Researcher: How does a binder grip an exposed strand where backbone hydrogen-bonding groups, hydrophobic side chains and a negative charge lie close together? That is the problem at this site on a ribosome-associated protein from the Terrabacteria group.

The target sequence, possibly one domain of the protein, is MHDVVVTGPLPLGAFLKLTGVAATGGQAKVIVQSGAVSVNGATETRRGRTLGIGDVVRVGTREYRVWSSPD

The starting nanobody is EVQLVESGGGLVQPGGSLTLSCAASGFAFSKKPMAWYRQAPGKKRELVAGILNPGLIRYMDSVKGRFTISRDNAKNSVYLQMNSLRAEDTAVYYCATPGGRFAVVIDDEASYDLWGQGTLVTVSS

Here is the predicted structure of the unmutated complex.
Amino acid sequence: MHDVVVTGPLPLGAFLKLTGVAATGGQAKVIVQSGAVSVNGATETRRGRTLGIGDVVRVGTREYRVWSSPD
Amino acid sequence: EVQLVESGGGLVQPGGSLTLSCAASGFAFSKKPMAWYRQAPGKKRELVAGILNPGLIRYMDSVKGRFTISRDNAKNSVYLQMNSLRAEDTAVYYCATPGGRFAVVIDDEASYDLWGQGTLVTVSS
């Protein structure tokens, strides 16, 4: 389990780029639309899904929990 | 103007204790995760502990139960209490924080843009 701290709204596609799962936005699109990503145990096919505090993103063997920093 | 300054390193016997401090200035300290990294001679730098707040603290496995990370936002400081020290804990210890990054993976060294100069901890019998 990896912990990811974000400072604002983070769409799933951007998350995949920032964590290095995807090298480009196009690669993130392919990964998400293929059904390879789950959020909180449910497959997510929208790379525009905004991630919130406590969301768990799984891609293959990698698992990430989202945290928000205080403003 | 942004600075991280570590202190508290030194020579200590195995089984001993040491407290490291990191004083931060020039940024919004309370909003940032903070981490301690260490680098032993000939080895890659590795995460020791990371903290965002009391609900998000992470330790490397070899230091769990022996080391405690904490922060005092009023003093812009992060601390590492090191107990039951072992020879393999000998390293230069660095305080680190992400700069202006939008998202930070706490256990990924690449997330940390700002680093202190390091403080040497030597554990020797």
């Amino acid at each position: 389990m990896h912990d990811v701290v974000v400072t604002g709204p983070l769409p799933l596609g951007a998350f995949l780029k920032l964590t290095g799962v995807a090298a480009t936005g196009g690669q993130a699109k392919v990964i998400v639309q293929s059904g390879a990503v789950s959020v909180n145990g449910a497959t997510e096919t929208r790379r525009g899904r905004t991630l919130g505090i406590g969301d768990v993103v799984r891609v293959g063997t990698r698992e990430y929990r989202v945290w928000s920093s205080p403003d | 103007e942004v600075q991280l300054v570590e202190s508290g390193g030194g020579l200590v016997q195995p089984g001993g204790s040491l407290t490291l401090s990191c004083a931060a200035s020039g940024f919004a300290f309370s909003k940032k995760p903070m981490a301690w990294y260490r680098q032993a001679p000939g080895k890659k730098r590795e995460l020791v502990a990371g903290i965002l707040n009391p609900g998000l603290i992470r330790y490397m496995d070899s230091v769990k139960g022996r080391f405690t990370i904490s922060r005092d936002n009023a003093k812009n400081s992060v601390y590492l209490q090191m107990n039951s020290l072992r020879a393999e804990d000998t390293a230069v210890y660095y305080c680190a924080t992400p700069g202006g990054r939008f998202a930070v993976v706490i256990d990924d060294e690449a997330s940390y843009d700002l680093w202190g100069q390091g403080t040497l901890v030597t554990v020797s019998s």

Modeller: All the structures and binding effects here are computed, and none is measured. Numbering runs sequentially along each chain, without an antibody scheme.

At the start, Phe102, Val104 and Ile106 in the binder's CDR3 loop pair backbone to backbone with target Thr7, Val5 and Asp3. CDR2 meets target Asp3, Val5 and Trp67, while CDR1 reaches the target's tail. Each step modifies the template, meaning the best design so far.

Researcher: What happens with G99R, V105I and D107G together in CDR3?

Modeller: They are predicted to destabilize the complex, so the template stays. Beforehand, Gly99 has no steady contact, Val105 rests on target Thr19, and Asp107 hydrogen-bonds to target His2. Glycine cannot supply that side-chain bond, but the variant has no reliable pose, and no single replacement can be blamed.

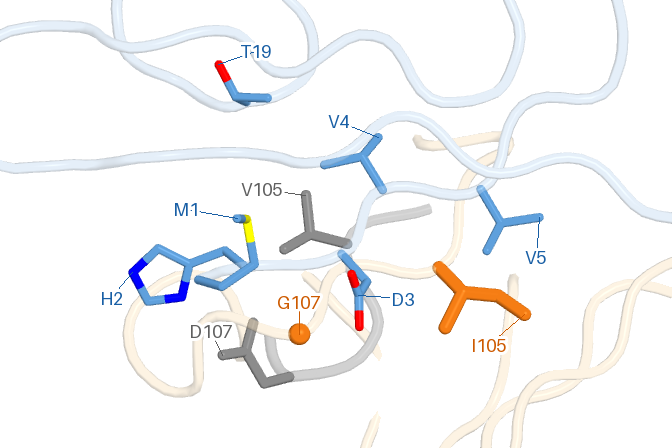
V105I and D107G near target His2, Asp3 and Thr19, with old side chains gray, new ones orange and target residues blue. Here and below, any dashes link polar atoms that lie close in one sampled model; the text goes by what most predictions agree on, which may be fewer bonds.

Researcher: And V104Y, within the paired stretch?

Modeller: Predicted stability is about the same, and valine stays. Tyrosine keeps the backbone bond to target Val5 and adds packing against it. Ala103 gains contact with target Val6, while Leu52 loses target Val5, so gains and losses may cancel.

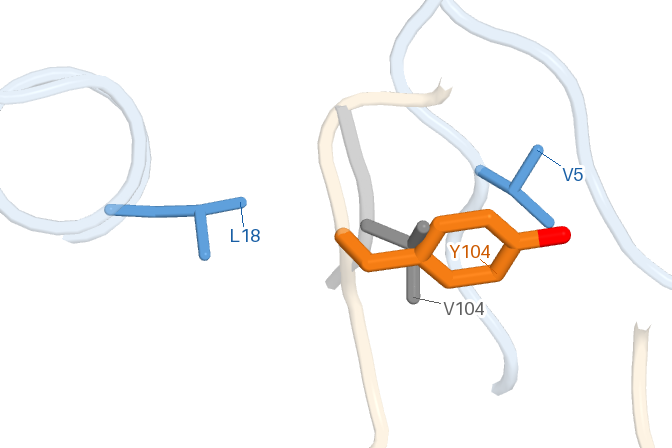
V104Y with target Val5 and Leu18.

Researcher: What about A103V next door?

Modeller: This replacement is predicted to stabilize the complex and enters the template. Both alanine and valine lie against Leu18 on a target helix. The partner is unchanged, so the likely benefit is that two extra carbons fill the hydrophobic space beside it more fully.

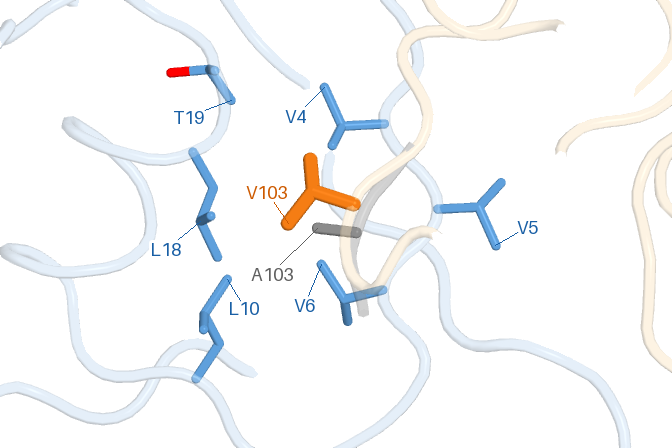
A103V among target Val4, Val6, Leu10 and Leu18.

Researcher: How does the charge reversal K31E fare in CDR1?

Modeller: It is predicted to destabilize the complex and is dropped. In this template the backbone of Lys31 hydrogen-bonds to target Ser69, whereas glutamate only grazes the tail. Repulsion from the target's acidic Asp71 is a plausible cause.

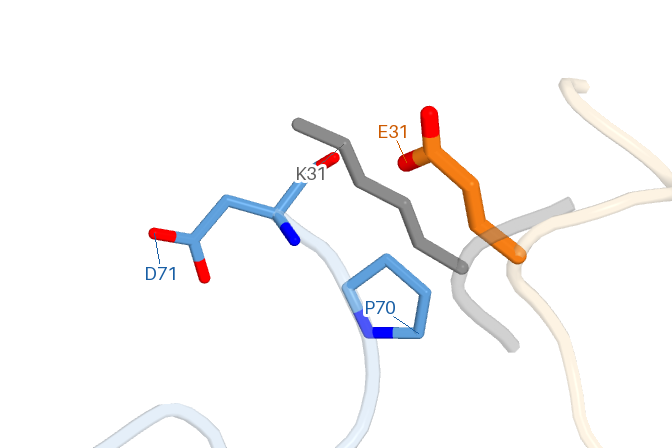
K31E beside target Pro70 and Asp71.

Researcher: What does G55E do in CDR2?

Modeller: Here glutamate is predicted to stabilize the complex, and it is carried forward. Glycine hardly reaches target Trp67, but glutamate packs against it, perhaps using the methylene groups beneath its charged tip. Lys31 also gains packing with target Asp71.

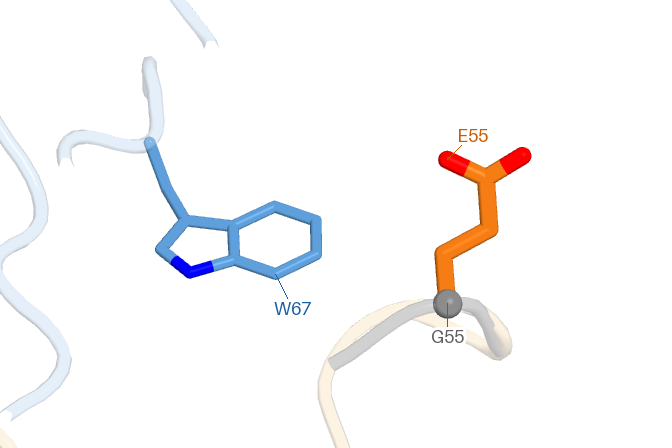
G55E beside target Trp67.

Researcher: Suppose K31S, L56N and D107K come together, one in each loop.

Modeller: That set is predicted to destabilize the complex severely and is discarded. In the template, Lys31 hydrogen-bonds to the backbone of target Asp71, Leu56 lies against target Asp3 and Trp67, and Asp107 bonds to target His2. The chemistry changes at all these places, and with the variant's placement uncertain, the damage cannot be apportioned.

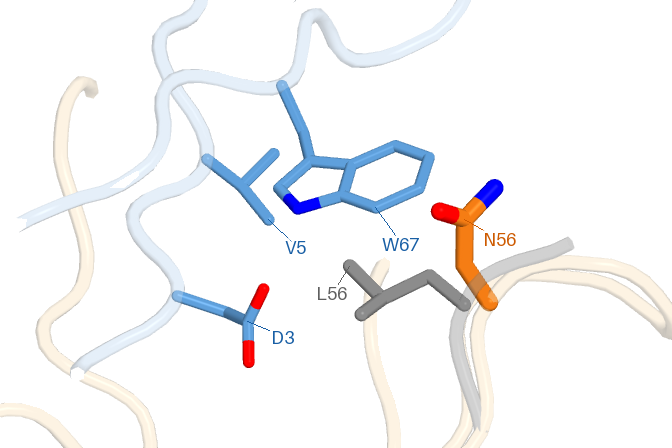
L56N near target Asp3, Val5 and Trp67, with the variant laid onto the earlier design's pose.

Researcher: What about an aromatic residue in CDR1, K31Y?

Modeller: Tyrosine is predicted to destabilize the complex, so lysine remains. The contacts with target Asp71 give way to packing on target Pro70 and a bond from the binder's backbone to target Ser69. Pro33 gains target Val5, but Phe102 loses its packing on target Thr7, Gly8 and Leu10. Part of the cost may therefore arise in another loop.

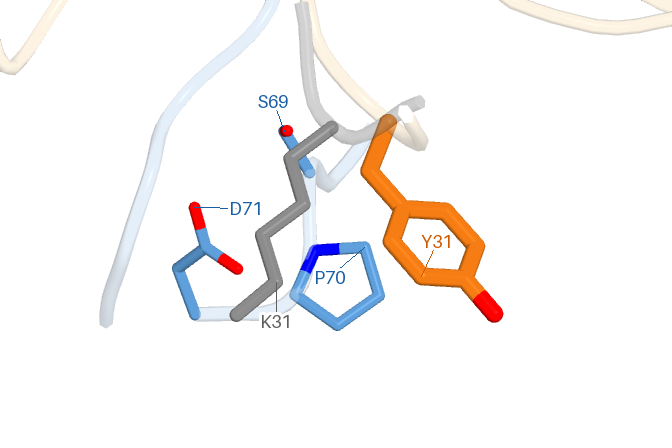
K31Y with target Ser69, Pro70 and Asp71.

Researcher: And the same ring in CDR3, V103Y?

Modeller: A large destabilization of the complex is predicted, and Val103 stays. Valine sits against target Leu18, while the tyrosine variant cannot be placed with confidence. My inference is that this space accommodates more than alanine but much less than a phenol ring.

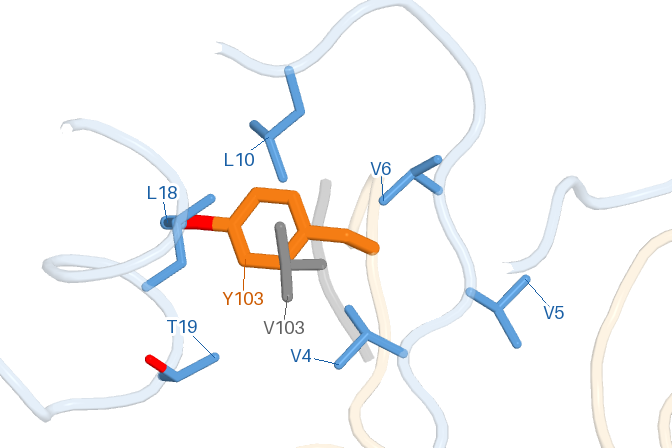
V103Y among target Val4, Val6, Leu10 and Leu18.

Researcher: How does the step with L52F, V105I and D107S turn out?

Modeller: It is predicted to destabilize the complex and is not kept. Leu52 touches target Val5, and phenylalanine extends that contact to target Trp67 through Pro70. Ile105 packs against target Thr19, which valine only brushes in this template, and Lys31 gains a bond to target Ser69. However, Ser107 loses aspartate's hydrogen bond to target His2. That loss may outweigh the added packing, though the replacements are not separated.

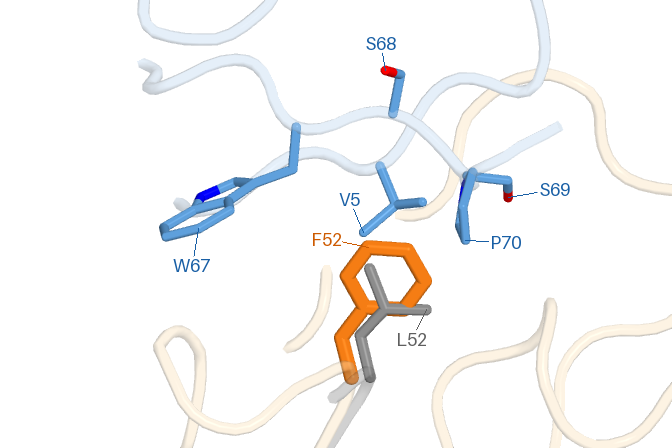
L52F with target Val5, Trp67 and Pro70.

Researcher: Does an isomer swap, I106L, matter?

Modeller: Leucine is predicted to stabilize the complex and joins the template. It keeps the backbone bond and packing with target Asp3 but gives up isoleucine's contact with target Val5. The contacts do not explain the gain.

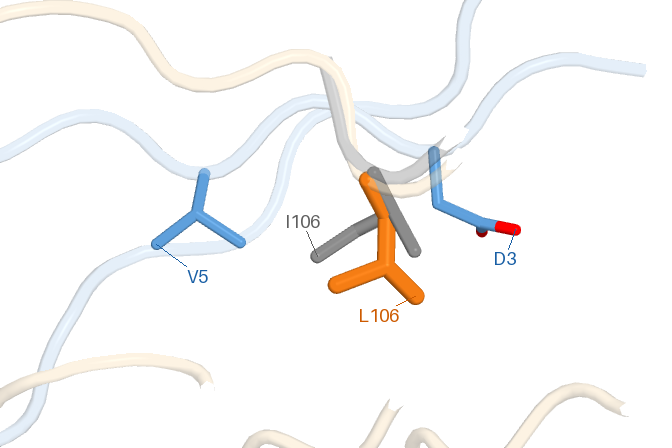
I106L beside target Asp3 and Val5.

Researcher: What follows from shortening a CDR2 side chain with L56V?

Modeller: The prediction is that it destabilizes the complex, so leucine stays. Valine still touches target Asp3 and Trp67, but neighbouring Glu55 loses its contact with that tryptophan. Leucine's shape may help seat this part of the loop.

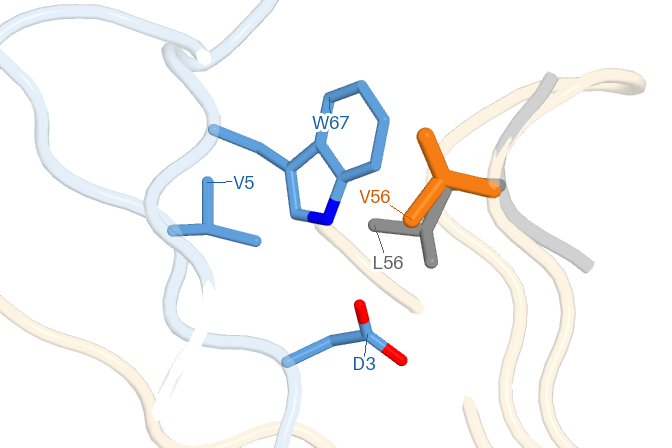
L56V with target Asp3, Val5 and Trp67.

Researcher: What about K31R, L52Y and V103A combined?

Modeller: Together they are predicted to destabilize the complex greatly, and none is retained. Arg31 trades packing on target Asp71 for a backbone bond to target Ser69. Tyr52 keeps target Val5, shifts from target Pro70 to Ser69, and bonds to the backbone of target Ser68. Ala103 still touches target Leu18 but reverses an earlier gain, which probably accounts for part of the cost.

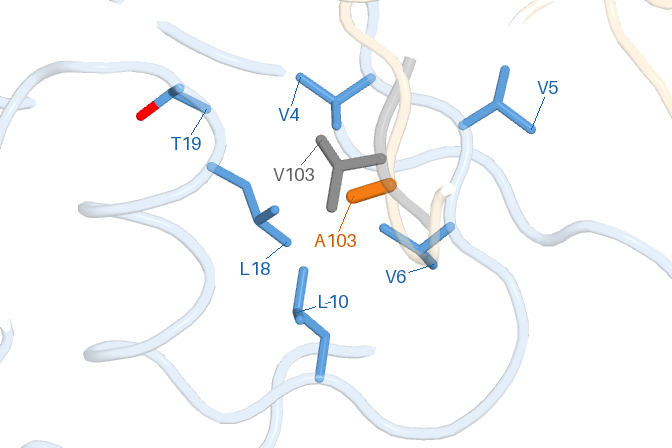
V103A among target Val4, Val6, Leu10 and Leu18.

Researcher: And enlarging the CDR2 leucine with L56F?

Modeller: Phenylalanine is predicted to destabilize the complex sharply and is rejected. On the target, it keeps Trp67 but exchanges Asp3 for Ile53. Binder Arg58 gains contact with target Trp67, while Glu55 loses it and Leu52 loses target Val5. Since valine also falls short, the position seems to need leucine's particular shape as well as its hydrophobicity.

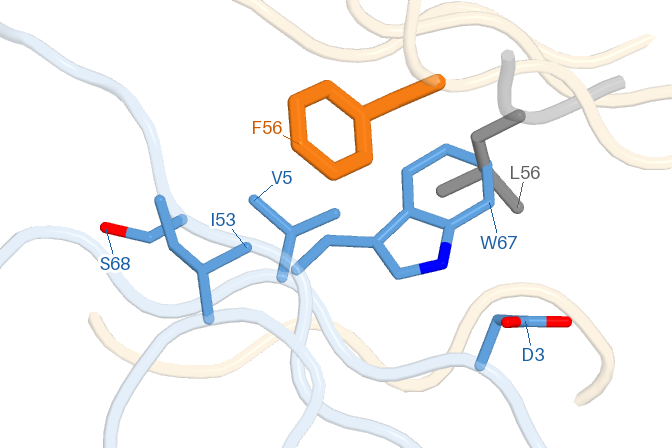
L56F with target Asp3, Val5, Ile53 and Trp67.

Researcher: What does trimming the paired stretch with V104A do?

Modeller: It leaves predicted stability essentially unchanged, and the template keeps valine. The backbone bond to target Val5 persists, and Pro33 gains contact with that residue. Alanine, valine and tyrosine all fare similarly, suggesting that this position contributes mainly through its backbone.

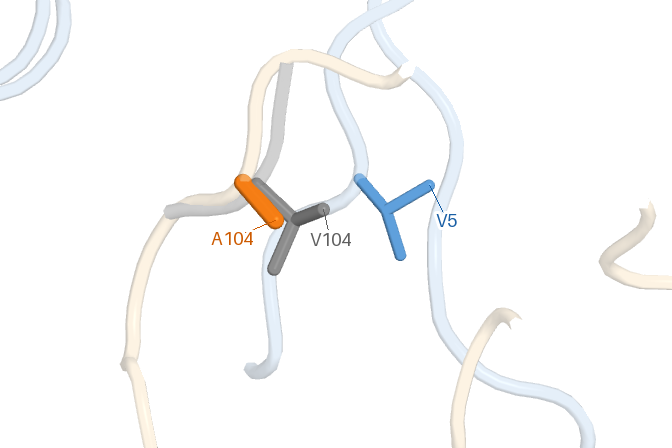
V104A beside target Val5.

Researcher: How about L52I, E55K and R58S, all in CDR2?

Modeller: This step is predicted to destabilize the complex, leaving the template as it is. Ile52 preserves leucine's contacts with target Val5 and Pro70. Lys55 loses target Trp67, and Ser58 offers target Asp3 a hydrogen bond in place of a salt bridge. Leu56 also loses that aspartate, although CDR3 gains some packing. The changes at 55 and 58 look the likelier causes, but neither is isolated.

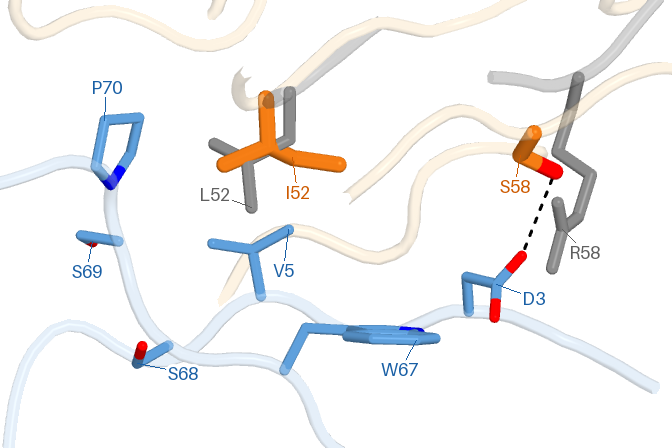
L52I and R58S with target Asp3, Val5, Trp67 and Pro70.

Researcher: What happens with D107H alone?

Modeller: Histidine is predicted to destabilize the complex strongly, so aspartate remains. Asp107 packs against target His2 and hydrogen-bonds to it, whereas histidine merely skims target Asp3. A short carboxylate appears to suit the target's imidazole. That fits the setbacks in the combinations carrying glycine, lysine or serine here.

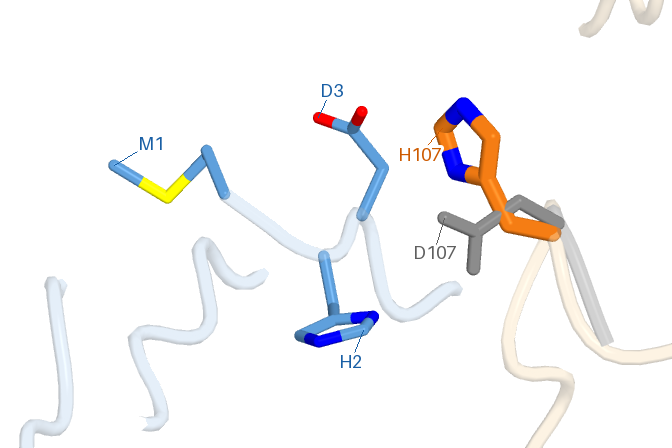
D107H near target Met1, His2 and Asp3.

Researcher: And R58Y by itself?

Modeller: Destabilization of the complex is predicted, and arginine is kept. Its salt bridge to target Asp3 disappears, and tyrosine finds no lasting contact. Glu55 also loses target Trp67, though Leu106 gains target Val5. The target's aspartate seems to favor a positive partner, which neither tyrosine nor serine provides.

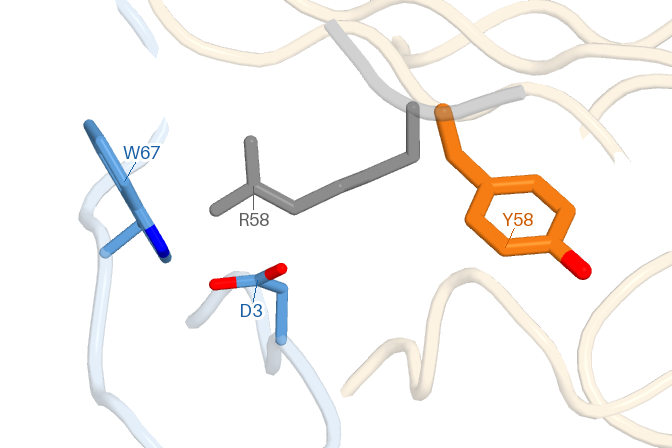
R58Y with target Asp3 and Trp67.

Researcher: What about adding a positive charge nearby with P54R?

Modeller: The predicted effect is roughly neutral, so proline stays. Neither residue makes a sustained contact with the target, so the new charge presumably has no partner.

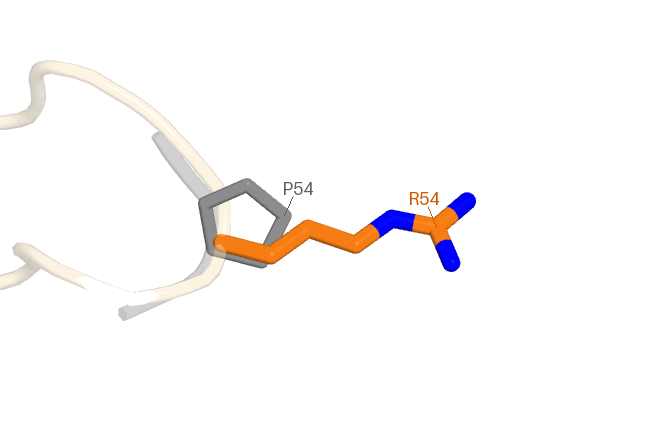
P54R, with no target residue close enough to be drawn.

Researcher: How do S30M, F102I and V105I fare together?

Modeller: They are predicted to stabilize the complex, and all three enter the template. Ser30 grazes target Pro70, while methionine has no steady contact. Ile102 keeps the backbone pairing with target Thr7 but loses a second bond to it, and its packing moves from target Thr7, Gly8 and Leu10 to Leu18. Ile105 rests on target Thr19 as valine does, and Pro33 gains target Val5. Better hydrophobic cover of target Leu18 could explain the gain, but no replacement can be credited alone.

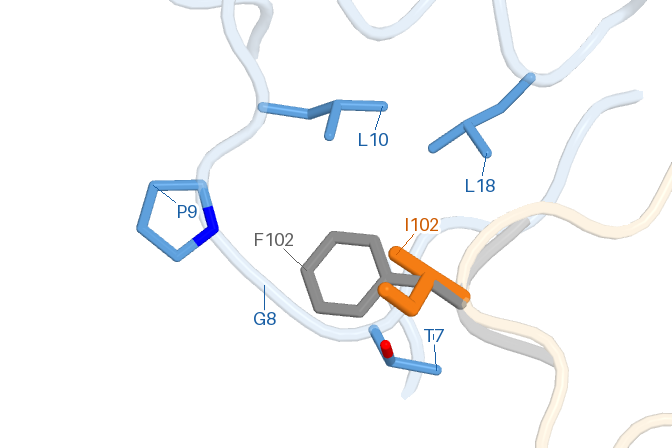
F102I with target Thr7, Gly8, Leu10 and Leu18.

Researcher: Which design ranks highest overall?

Modeller: It carries S30M, G55E, F102I, A103V, V105I and I106L, and its sequence is EVQLVESGGGLVQPGGSLTLSCAASGFAFMKKPMAWYRQAPGKKRELVAGILNPELIRYMDSVKGRFTISRDNAKNSVYLQMNSLRAEDTAVYYCATPGGRIVVILDDEASYDLWGQGTLVTVSS

Its complex is predicted to be far more stable than the starting one, with moderate confidence in the modelled interface.

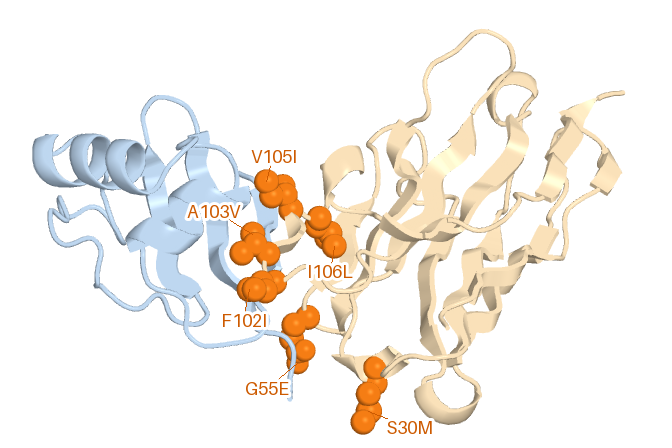
The whole final complex, with the target pale blue, the binder pale orange and side chains that differ from the start as orange spheres.

Researcher: So what does this target want from a binder?

Modeller: The predictions favor a CDR3 whose backbone at 102, 104 and 106 pairs with target Thr7, Val5 and Asp3. The side chain at 104 can vary, while 106 does better with leucine than isoleucine. Against target Leu18, position 103 favors a compact hydrophobic residue, valine. Isoleucines at 102 and 105 are supported only as a group with Met30.

Around that core, the predictions favor Asp107 for target His2, Arg58 for target Asp3, and Lys31 near the acidic tail, with Glu55 and Leu56 against target Trp67. They argue against giving up those charged partners, shortening Leu56, or placing aromatic rings at 31, 56, 58 or 103.